# Redesigning a nanobody against a salicylate carboxymethyltransferase-like protein

The surface covered by this nanobody was part loop and part helix. It belonged to a salicylate carboxymethyltransferase-like protein from Pentapetalae, where a serine-rich loop near the start of the chain lay alongside a cluster of phenylalanines and a helical stretch bearing both hydrophobic and charged side chains.

Target sequence: MRESLHFLHSSYSLHWLSQVPEQTENNKGNIYIASTSPPNVPKAYHSQFQRDFFTFLKCRTEEMVTGGRMVLTFMGRKSEDPTNKDGSNSKWELLAMALNDMVSKGLIKEEKMDSFNIPHYTPSLSEVKAEILEEGSFSIDRLEFSEISRTTYYNEYNHSEVSEIVANRIRAVAELLLVSHFGDGIIEEVFCKYKEILLEHISQDQMILEITNLIISVTKK

Starting nanobody (VHH) sequence: QVQLVESGGGLVQAGGSLRLSCAASGRTFSSFYMGWFRQAPGKEREIVGAIEGLDDSTYYADSVRGRVTISRDYAQNTVYLQMNSLKPEDTAVYYCAASTKPGMFSPTRPKDYAYWGQGTQVTVSS

Here is the predicted structure of the unmutated complex.
């Protein structure tokens, strides 16, 4: 389908990386970027995003005609500092806490915990802008945040119900990653613990229910 | 092993509505995308719409935009396609599909989905 598309309109899976970033085995006790992550970890994640997004843009350029337009909506972050907590990275941090509970119980080896990282990344606006400009095929028509608060959606539910909904949502994307790395024997206990941790956190702070999306509109030069 | 089973198809008059369901089963299931595709006789399989697994963002093909809604029940591992204002040209076999690999991919391309249901027939009479 080379150069046959005049308009692409999609919510692509742009917050998933093609692979876990290399050289993140020193991210002890974490499964994503956290405030305790060594400085090489955020850099490795950013570099993997740069490669994947550059490749993505190249593929779209080959599919689109000059003057063709593309609108993308995907999960991002407001802070330029990827270690600042937000609704997205908090969900991963709390899952890491559940996994570390399994380590303390002897159900997961510490080495397996320390070497597990998820292939996820929520870029900032400036990071996305920089990659579009570096790739060079597109002019930027629109690049902004679209905030989605799930607090209103969850008003019909008590905190226990909300913690279960959030846990089930994370499980739907994460279970295969966890089974592939740790085996399936720990899955029920991990998510049982995760629900408990979510309930405690949600009872104290609603930030974990927030989602920040980026909206990007570009035109192929 | 993931198994996807569609239901809710059938015969409906033009202007009517149908709700399709796709139940996902299997001991281990993870999906970064769930999609609905359709294939009319003699045509290639085409996207109807998709829902992203982490943020529930949705995509709808232009031919159905405004007439369909995708939703997902994470507790039941079920995805729904609500179709309203149905037209004879919506007649097709409708397939549920799932992407289980991470990475940046197009929700519109069948090759980016690893698992497929057997399909359910929707027939819209004029």
């Amino acid at each position: 389908m080379r150069e046959s598309l005049h308009f692409l309109h999609s919510s692509y899976s742009l917050h998933w990386l093609s692979q876990v970033p290399e050289q993140t085995e020193n991210n002890k006790g974490n499964i994503y970027i956290a405030s305790t992550s060594p400085p090489n970890v955020p850099k490795a994640y950013h570099s993997q995003f740069q490669r994947d997004f550059f490749t993505f843009l190249k593929c779209r350029t080959e599919e689109m005609v000059t003057g063709g337009r593309m609108v993308l909506t995907f999960m991002g972050r407001k802070s330029e500092d990827p270690t600042n907590k937000d609704g997205s990275n908090s969900k991963w941090e709390l899952l890491a806490m559940a996994l570390n509970d399994m380590v303390s119980k002897g159900l997961i080896k510490e080495e397996k915990m320390d070497s597990f990282n998820i292939p996820h990344y929520t870029p900032s606006l400036s990071e996305v802008k920089a990659e579009i400009l570096e790739e060079g095929s597109f002019s930027i028509d629109r690049l902004e945040f679209s905030e989605i608060s799930r607090t209103t959606y969850y008003n019909e539910y008590n905190h226990s119900e909300v913690s279960e909904i959030v846990a089930n949502r994370i499980r739907a994307v994460a279970e295969l990653l966890l089974v592939s790395h740790f085996g399936d024997g720990i899955i029920e206990e991990v998510f049982c613990k995760y629900k408990e941790i979510l309930l405690e956190h949600i009872s104290q702070d609603q930030m974990i229910l927030e989602i920040t999306n980026l909206i990007i509109s570009v035109t192929k030069k | 092993q993931v198994q996807l089973v569609e239901s809710g198809g059938g015969l409906v008059q033009a202007g009517g509505s149908l709700r399709l369901s796709c139940a996902a089963s299997g001991r281990t299931f993870s999906s970064f995308y769930m999609g609905w595709f359709r294939q009319a006789p003699g045509k290639e399989r085409e996207i109807v719409g998709a829902i992203e697994g982490l943020d529930d963002s949705t995509y709808y093909a232009d031919s159905v935009r405004g007439r369909v809604t995708i939703s997902r029940d994470y507790a039941q591992n079920t995805v729904y396609l609500q179709m309203n204002s149905l037209k004879p040209e919506d007649t097709a076999v409708y397939y549920c599909a799932a992407s289980t690999k991470p990475g940046m991919f197009s929700p519109t391309r069948p090759k980016d989905y690893a698992y497929w249901g057997q399909g359910t027939q929707v027939t819209v009479s004029s």

Numbering runs sequentially along each chain and follows no antibody scheme. Of the nanobody's three binding loops, CDR1 initially lay against the helical stretch around target Ala172, CDR2 reached target His15, Met75 and Arg169, and CDR3 set its Met104 among target Phe49, Phe53 and Phe56.

All structures and outcomes here were computed, not measured, and real binding may differ. Each mutant was built on the best design so far, called the baseline, and compared with it.

1. T58E+Y59Q, when placed in the starting design, shifted predicted binding unfavorably. Position 58 in CDR2 only grazed target Ser11, whether as threonine or glutamate. Tyr59 had rested against target Ser10, which the glutamine hardly reached. Losing the broad aromatic ring may have mattered, although the added negative charge could also have contributed.

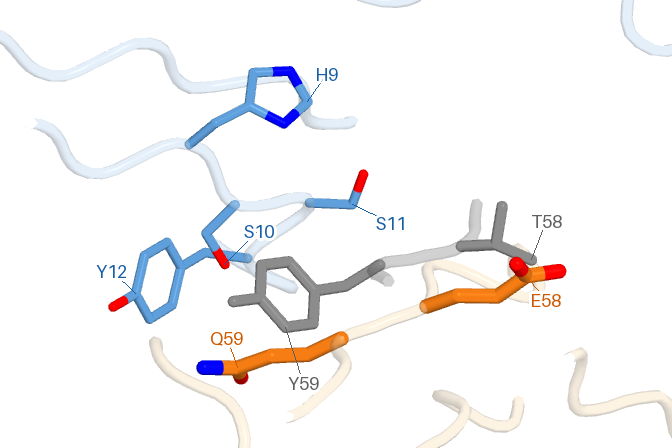
T58E+Y59Q beside target His9 to Tyr12, with old side chains in gray, new ones in orange and target residues in blue. Throughout, dashed lines are the polar contacts of just the one model drawn; the text goes by what most predictions agree on, which may be fewer bonds.

2. Modelled engagement of the target by the G103Y mutant waned sharply. Gly103 in CDR3 had made a backbone-to-backbone hydrogen bond with target Leu17, but with tyrosine there the nanobody could not be placed reliably. Glycine takes little room and allows unusual backbone angles, so the ring probably crowded the site or reshaped the loop.

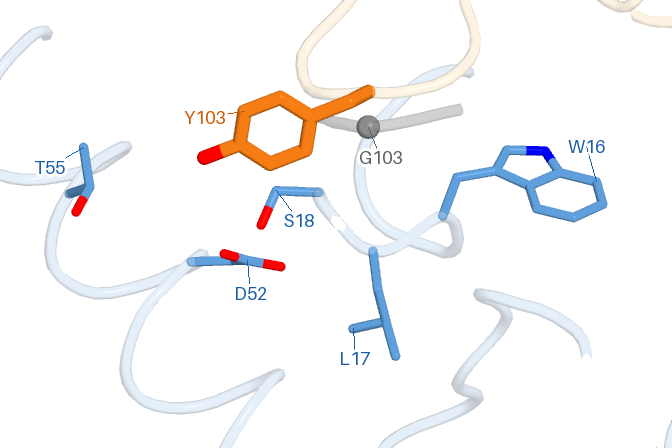
G103Y with target Trp16, Leu17, Ser18, Asp52 and Thr55.

3. Mutant E52V+S57T+P102Q behaved as an improved binder in the predictions and became the baseline. In CDR2, Val52 gave up the glutamate's hydrogen bonds to target His15 and Trp16 and settled against target Ser13, while the backbone of neighboring Gly53 bonded to target His15. Position 57 stayed marginal. In CDR3, Gln102 kept the proline's contact with target Pro119 and added a hydrogen bond to the backbone of target Ser18. That bond may have helped, as may removing a charge that is costly to bury, but no substitution was tested alone.

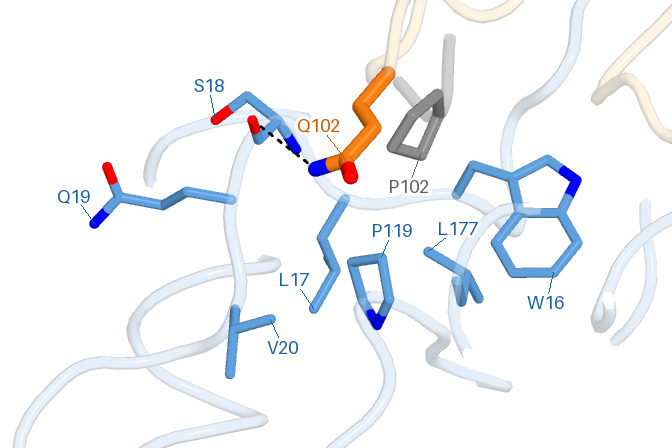
P102Q with target Leu17, Ser18, Gln19 and Pro119.

4. Placing S31I+V52E in the new baseline shifted computed binding strongly for the worse. Glu52 recovered its hydrogen bonds to target His15 and Trp16. In CDR1, Ile31 lay against target Val173 and Leu176 but lacked the serine's backbone bond to target Ala172, and the binder's Ser30 lost its bonds to the backbone of target Ala172 and Val173. The branched isoleucine may have pushed CDR1 out of register, though the returning charge could share the blame.

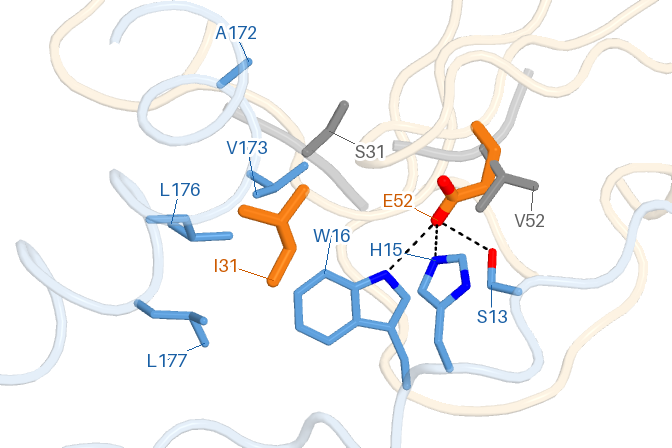
S31I+V52E with target Ser13, His15, Trp16, Ala172, Val173 and Leu176.

5. Predicted engagement by the D55Q+Q102L+F105L mutant fell steeply. In the baseline, Asp55 had leaned on target Met75, Gln102 had bonded to target Ser18, and Phe105 had only brushed target Tyr12 and Ser13. Leucine cannot reproduce a glutamine's side-chain hydrogen bond, which suggested one cause, but the mutant complex was too uncertain to confirm it.

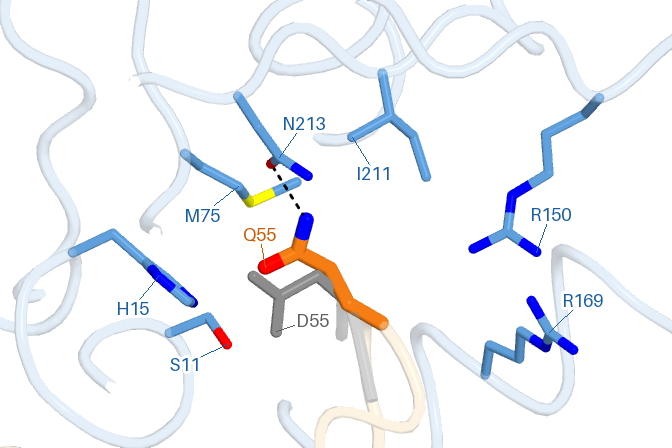
D55Q with target His15, Met75, Arg150, Arg169 and Asn213.

6. Mutant T28N+F29Y+S106Y was modelled as a severely compromised binder. In CDR1, Thr28 had hydrogen-bonded to target Glu175 and Phe29 had scarcely met target Ala172, while Ser106 in CDR3 had sat against target Tyr12. No dependable binding geometry emerged. Tyrosine may have been too large for position 106, or the other substitutions may have disturbed CDR1.

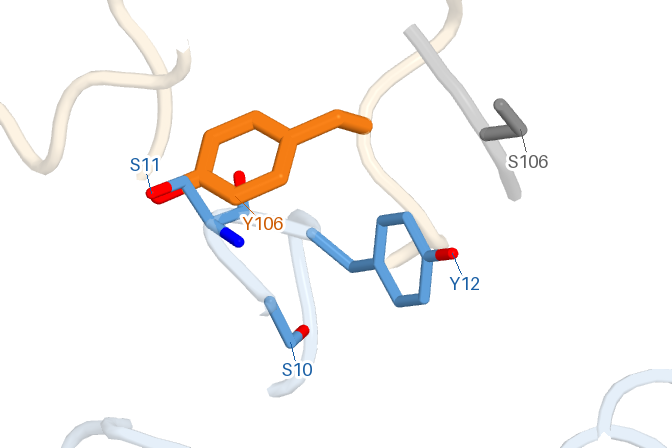
S106Y, laid onto the earlier design's pose, with target Ser10, Ser11 and Tyr12.

7. D55E, introduced alone, moved predicted binding a long way in the unfavorable direction. The longer CDR2 side chain kept its contact with target Met75, reached target Ile211 and formed salt bridges with target Lys91 and Arg169. Over in CDR1, however, Ser30 lost its hydrogen bond to target Val173 and its contacts with target Glu175 and Leu176. One extra methylene may have changed how the whole nanobody sat, at a cost that the new salt bridges did not repay.

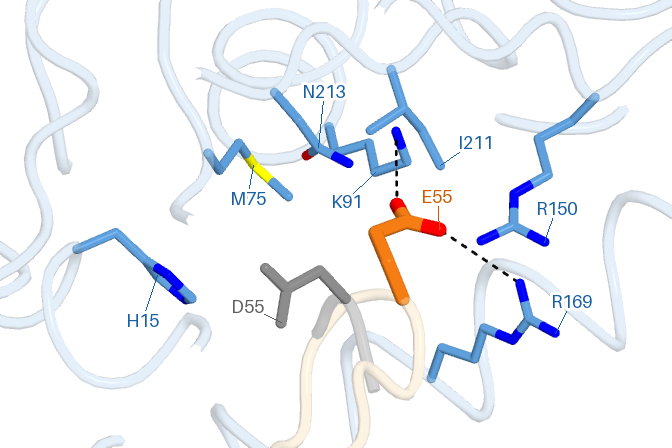
D55E with target Met75, Lys91, Arg150, Arg169 and Ile211.

8. Computed engagement by the F32Q+G53R+T58I mutant weakened greatly. Phe32 in CDR1 had nestled among target Trp16, Leu176 and Leu177, while the backbones of Gly53 and Thr58 had bonded to target His15 and Ser11, respectively. The mutant had no trustworthy docked arrangement. Polar glutamine was probably a poor match for that hydrophobic patch, but its effect could not be separated from the others.

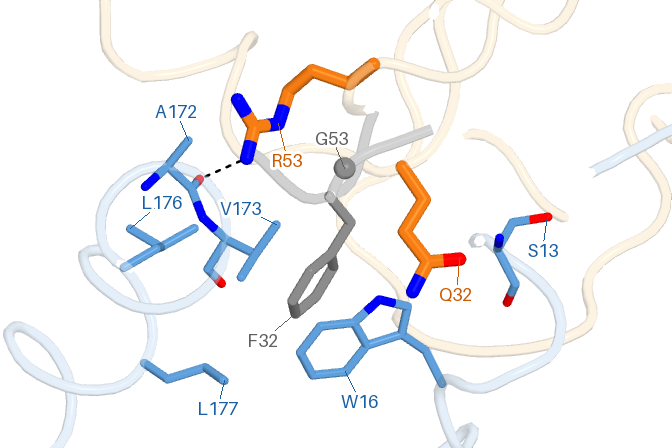
F32Q+G53R with target Trp16, Val173, Leu176 and Leu177.

9. Mutant F32G+M104I behaved as a much poorer binder in the predictions. Glycine removed the Phe32 ring altogether, and isoleucine replaced the flexible methionine that had fitted among target Leu14, Phe49, Asp52, Phe53 and Phe56. The new contacts could not be established, but both hydrophobic anchors may have suffered, since a side chain branched near its base adapts less easily to a pocket.

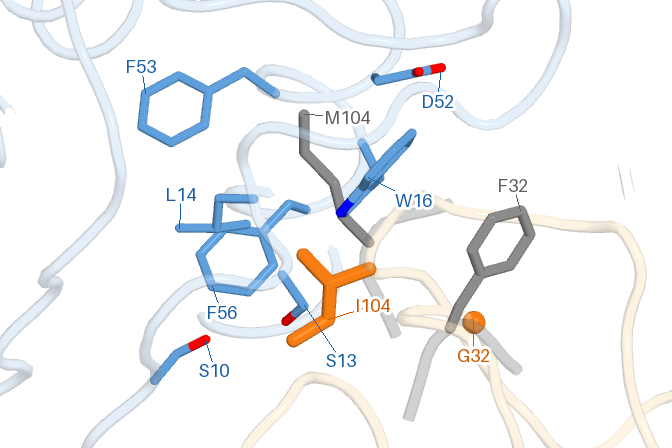
F32G+M104I with target Leu14, Trp16, Asp52, Phe53 and Phe56.

10. G53Q, when placed in the baseline, shifted predicted binding favorably and was carried forward. The glutamine only skimmed target His15, Ala172 and Val173, and the glycine's backbone bond to target His15 disappeared. Elsewhere in the binder, Ser30 exchanged a backbone partner, target Val173, for target Arg171, Leu54 moved from target Trp16 to Arg169, and Asp56 gained a salt bridge with target Arg150. Gly103 lost its bond to target Leu17. The benefit may have been indirect, as these mixed changes did not clearly explain it.

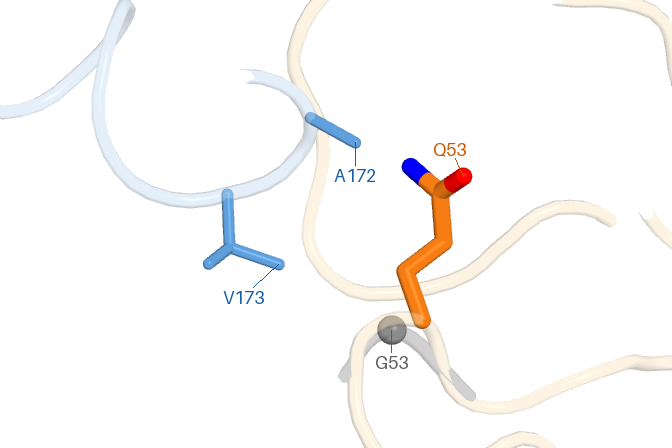
G53Q with target Ala172 and Val173.

11. Engagement by the S106W mutant was predicted to drop sharply. Tryptophan kept the serine's contact with target Tyr12 and added target Ser11, but the binder's Val52 lost touch with that same serine. Tyr33 in CDR1 also lost a hydrogen bond to target Ser13, and Leu54 in CDR2 slid back from target Arg169 to Trp16. Together with the earlier tyrosine at 106, this suggested that a large ring there displaced other parts of the interface.

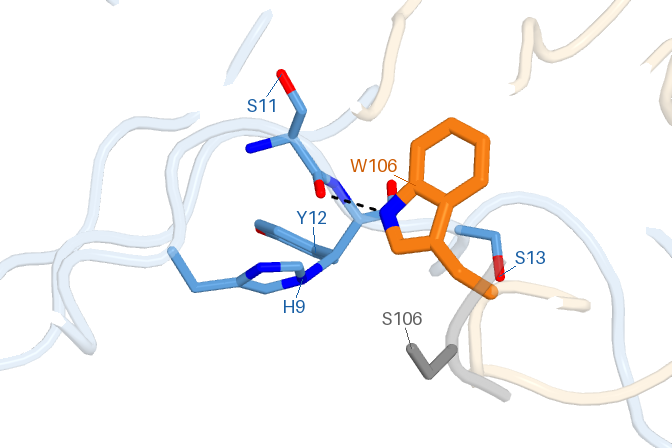
S106W with target His9, Ser11, Tyr12 and Ser13.

12. Mutant F29Q+Y59R+T100D came out as a heavily compromised binder in the modelling. Phe29 and Tyr59 had made only glancing contact with the target, whereas Thr100 in CDR3 had pressed against target Leu176. With no reliable structure for the mutant, the cause stayed open. Aspartate may have been unwelcome beside a leucine, or Phe29 may have been needed to support the shape of CDR1.

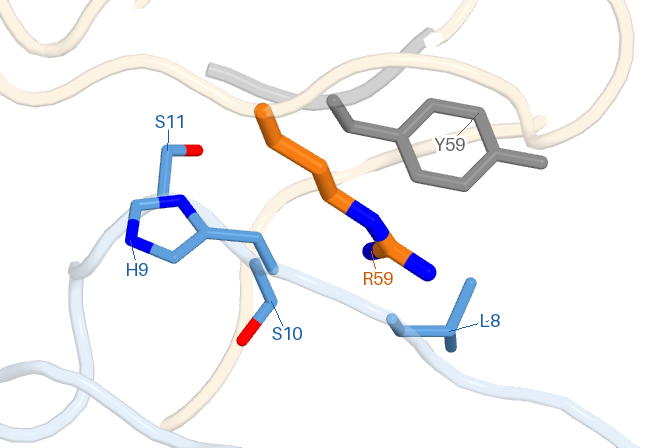
Y59R with target Leu8, His9, Ser10 and Ser11.

13. Adding F32W+T57Y to the baseline caused a large unfavorable shift in expected binding. Phe32 had fitted against target Trp16 and Leu176, and Thr57 had lightly touched target Ser11 and Thr73. Both substitutions added bulk, so crowding was plausible, but the mutant's position on the target was too doubtful to show where.

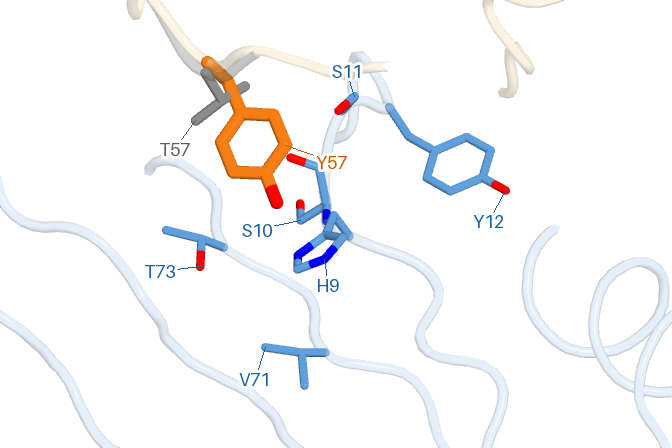
T57Y, laid onto the earlier design's pose, with target His9 to Tyr12, Val71 and Thr73.

14. Predicted engagement by the P107I+K111E mutant intensified, making it the baseline. Pro107 in CDR3 had hardly reached target Ser11, whereas Ile107 lay along target Ser11, Tyr12 and Ser13 and formed a backbone-to-backbone hydrogen bond with the first of them. The binder's Phe105 gained a similar bond with target Ser13, and its Asp55 bonded to target Asn213, although its Tyr33 lost the bond to target Ser13. Proline lacks a backbone NH, so replacing it may have let the two loops pair. Position 111 made no lasting target contact in either form, but a contribution from its charge reversal could not be excluded.

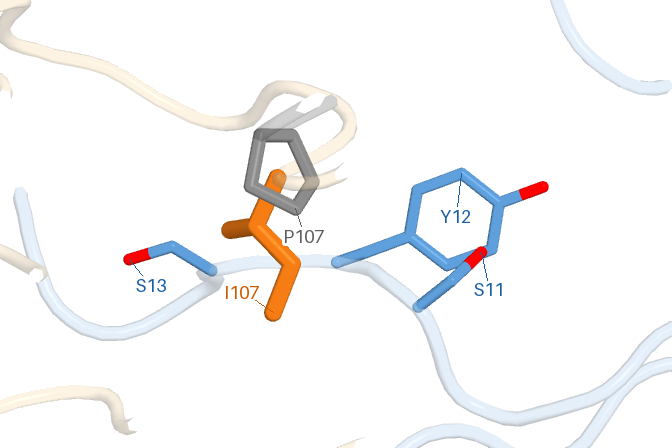
P107I with target Ser11, Tyr12 and Ser13.

15. Mutant S31K behaved as a far weaker binder in the predictions. Ser31 had sat close enough to target Ala172 for their backbones to hydrogen-bond, and the lysine version could not be positioned with any certainty. Like the earlier isoleucine, the longer side chain may have been too large for this close approach.

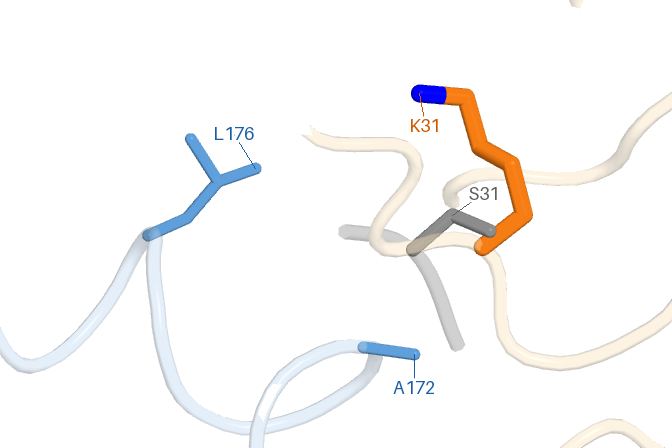
S31K with target Ala172 and Leu176.

The best design overall was mutant 14, which carried E52V+G53Q+S57T+P102Q+P107I+K111E. Its interface was modelled with confidence, and it was predicted to bind far better than the starting nanobody.

Final sequence: QVQLVESGGGLVQAGGSLRLSCAASGRTFSSFYMGWFRQAPGKEREIVGAIVQLDDTTYYADSVRGRVTISRDYAQNTVYLQMNSLKPEDTAVYYCAASTKQGMFSITRPEDYAYWGQGTQVTVSS

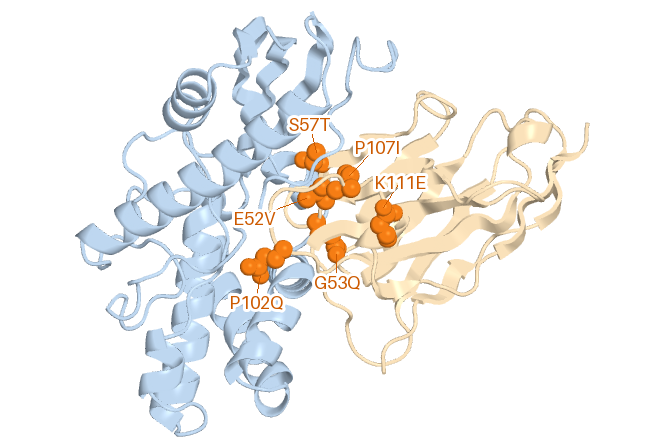
The final complex, with the target in pale blue, the binder in pale orange and side chains that differ from the start as orange spheres.

The predictions favored a binder that combined hydrophobic anchors with hydrogen bonds to the target's backbone. The anchors were Phe32 against target Trp16 and Leu176, Leu54 against target Met75 and Val173, and flexible Met104 in the target's phenylalanine cluster. Small serines at binder positions 30 and 31 held the helical stretch, while Asp55 bonded to target His15 and Asn213, and Asp56 paired with target Arg169. Glutamine was preferred to glycine at binder position 53. Along the target's serine-rich loop, the favored design had a neutral valine at 52, a polar glutamine at 102 and an isoleucine with a free backbone NH at 107, though each arrived with other substitutions.

The predictions argued most directly against lysine at binder position 31, glutamate at 55, tyrosine at 103 and tryptophan at 106, each a costly enlargement on its own. Every mutant that replaced Phe32 or Met104 also fared badly, always with more than one substitution involved. Extra local contacts were not favored when they came with a looser hold by Ser30 on the target's helix.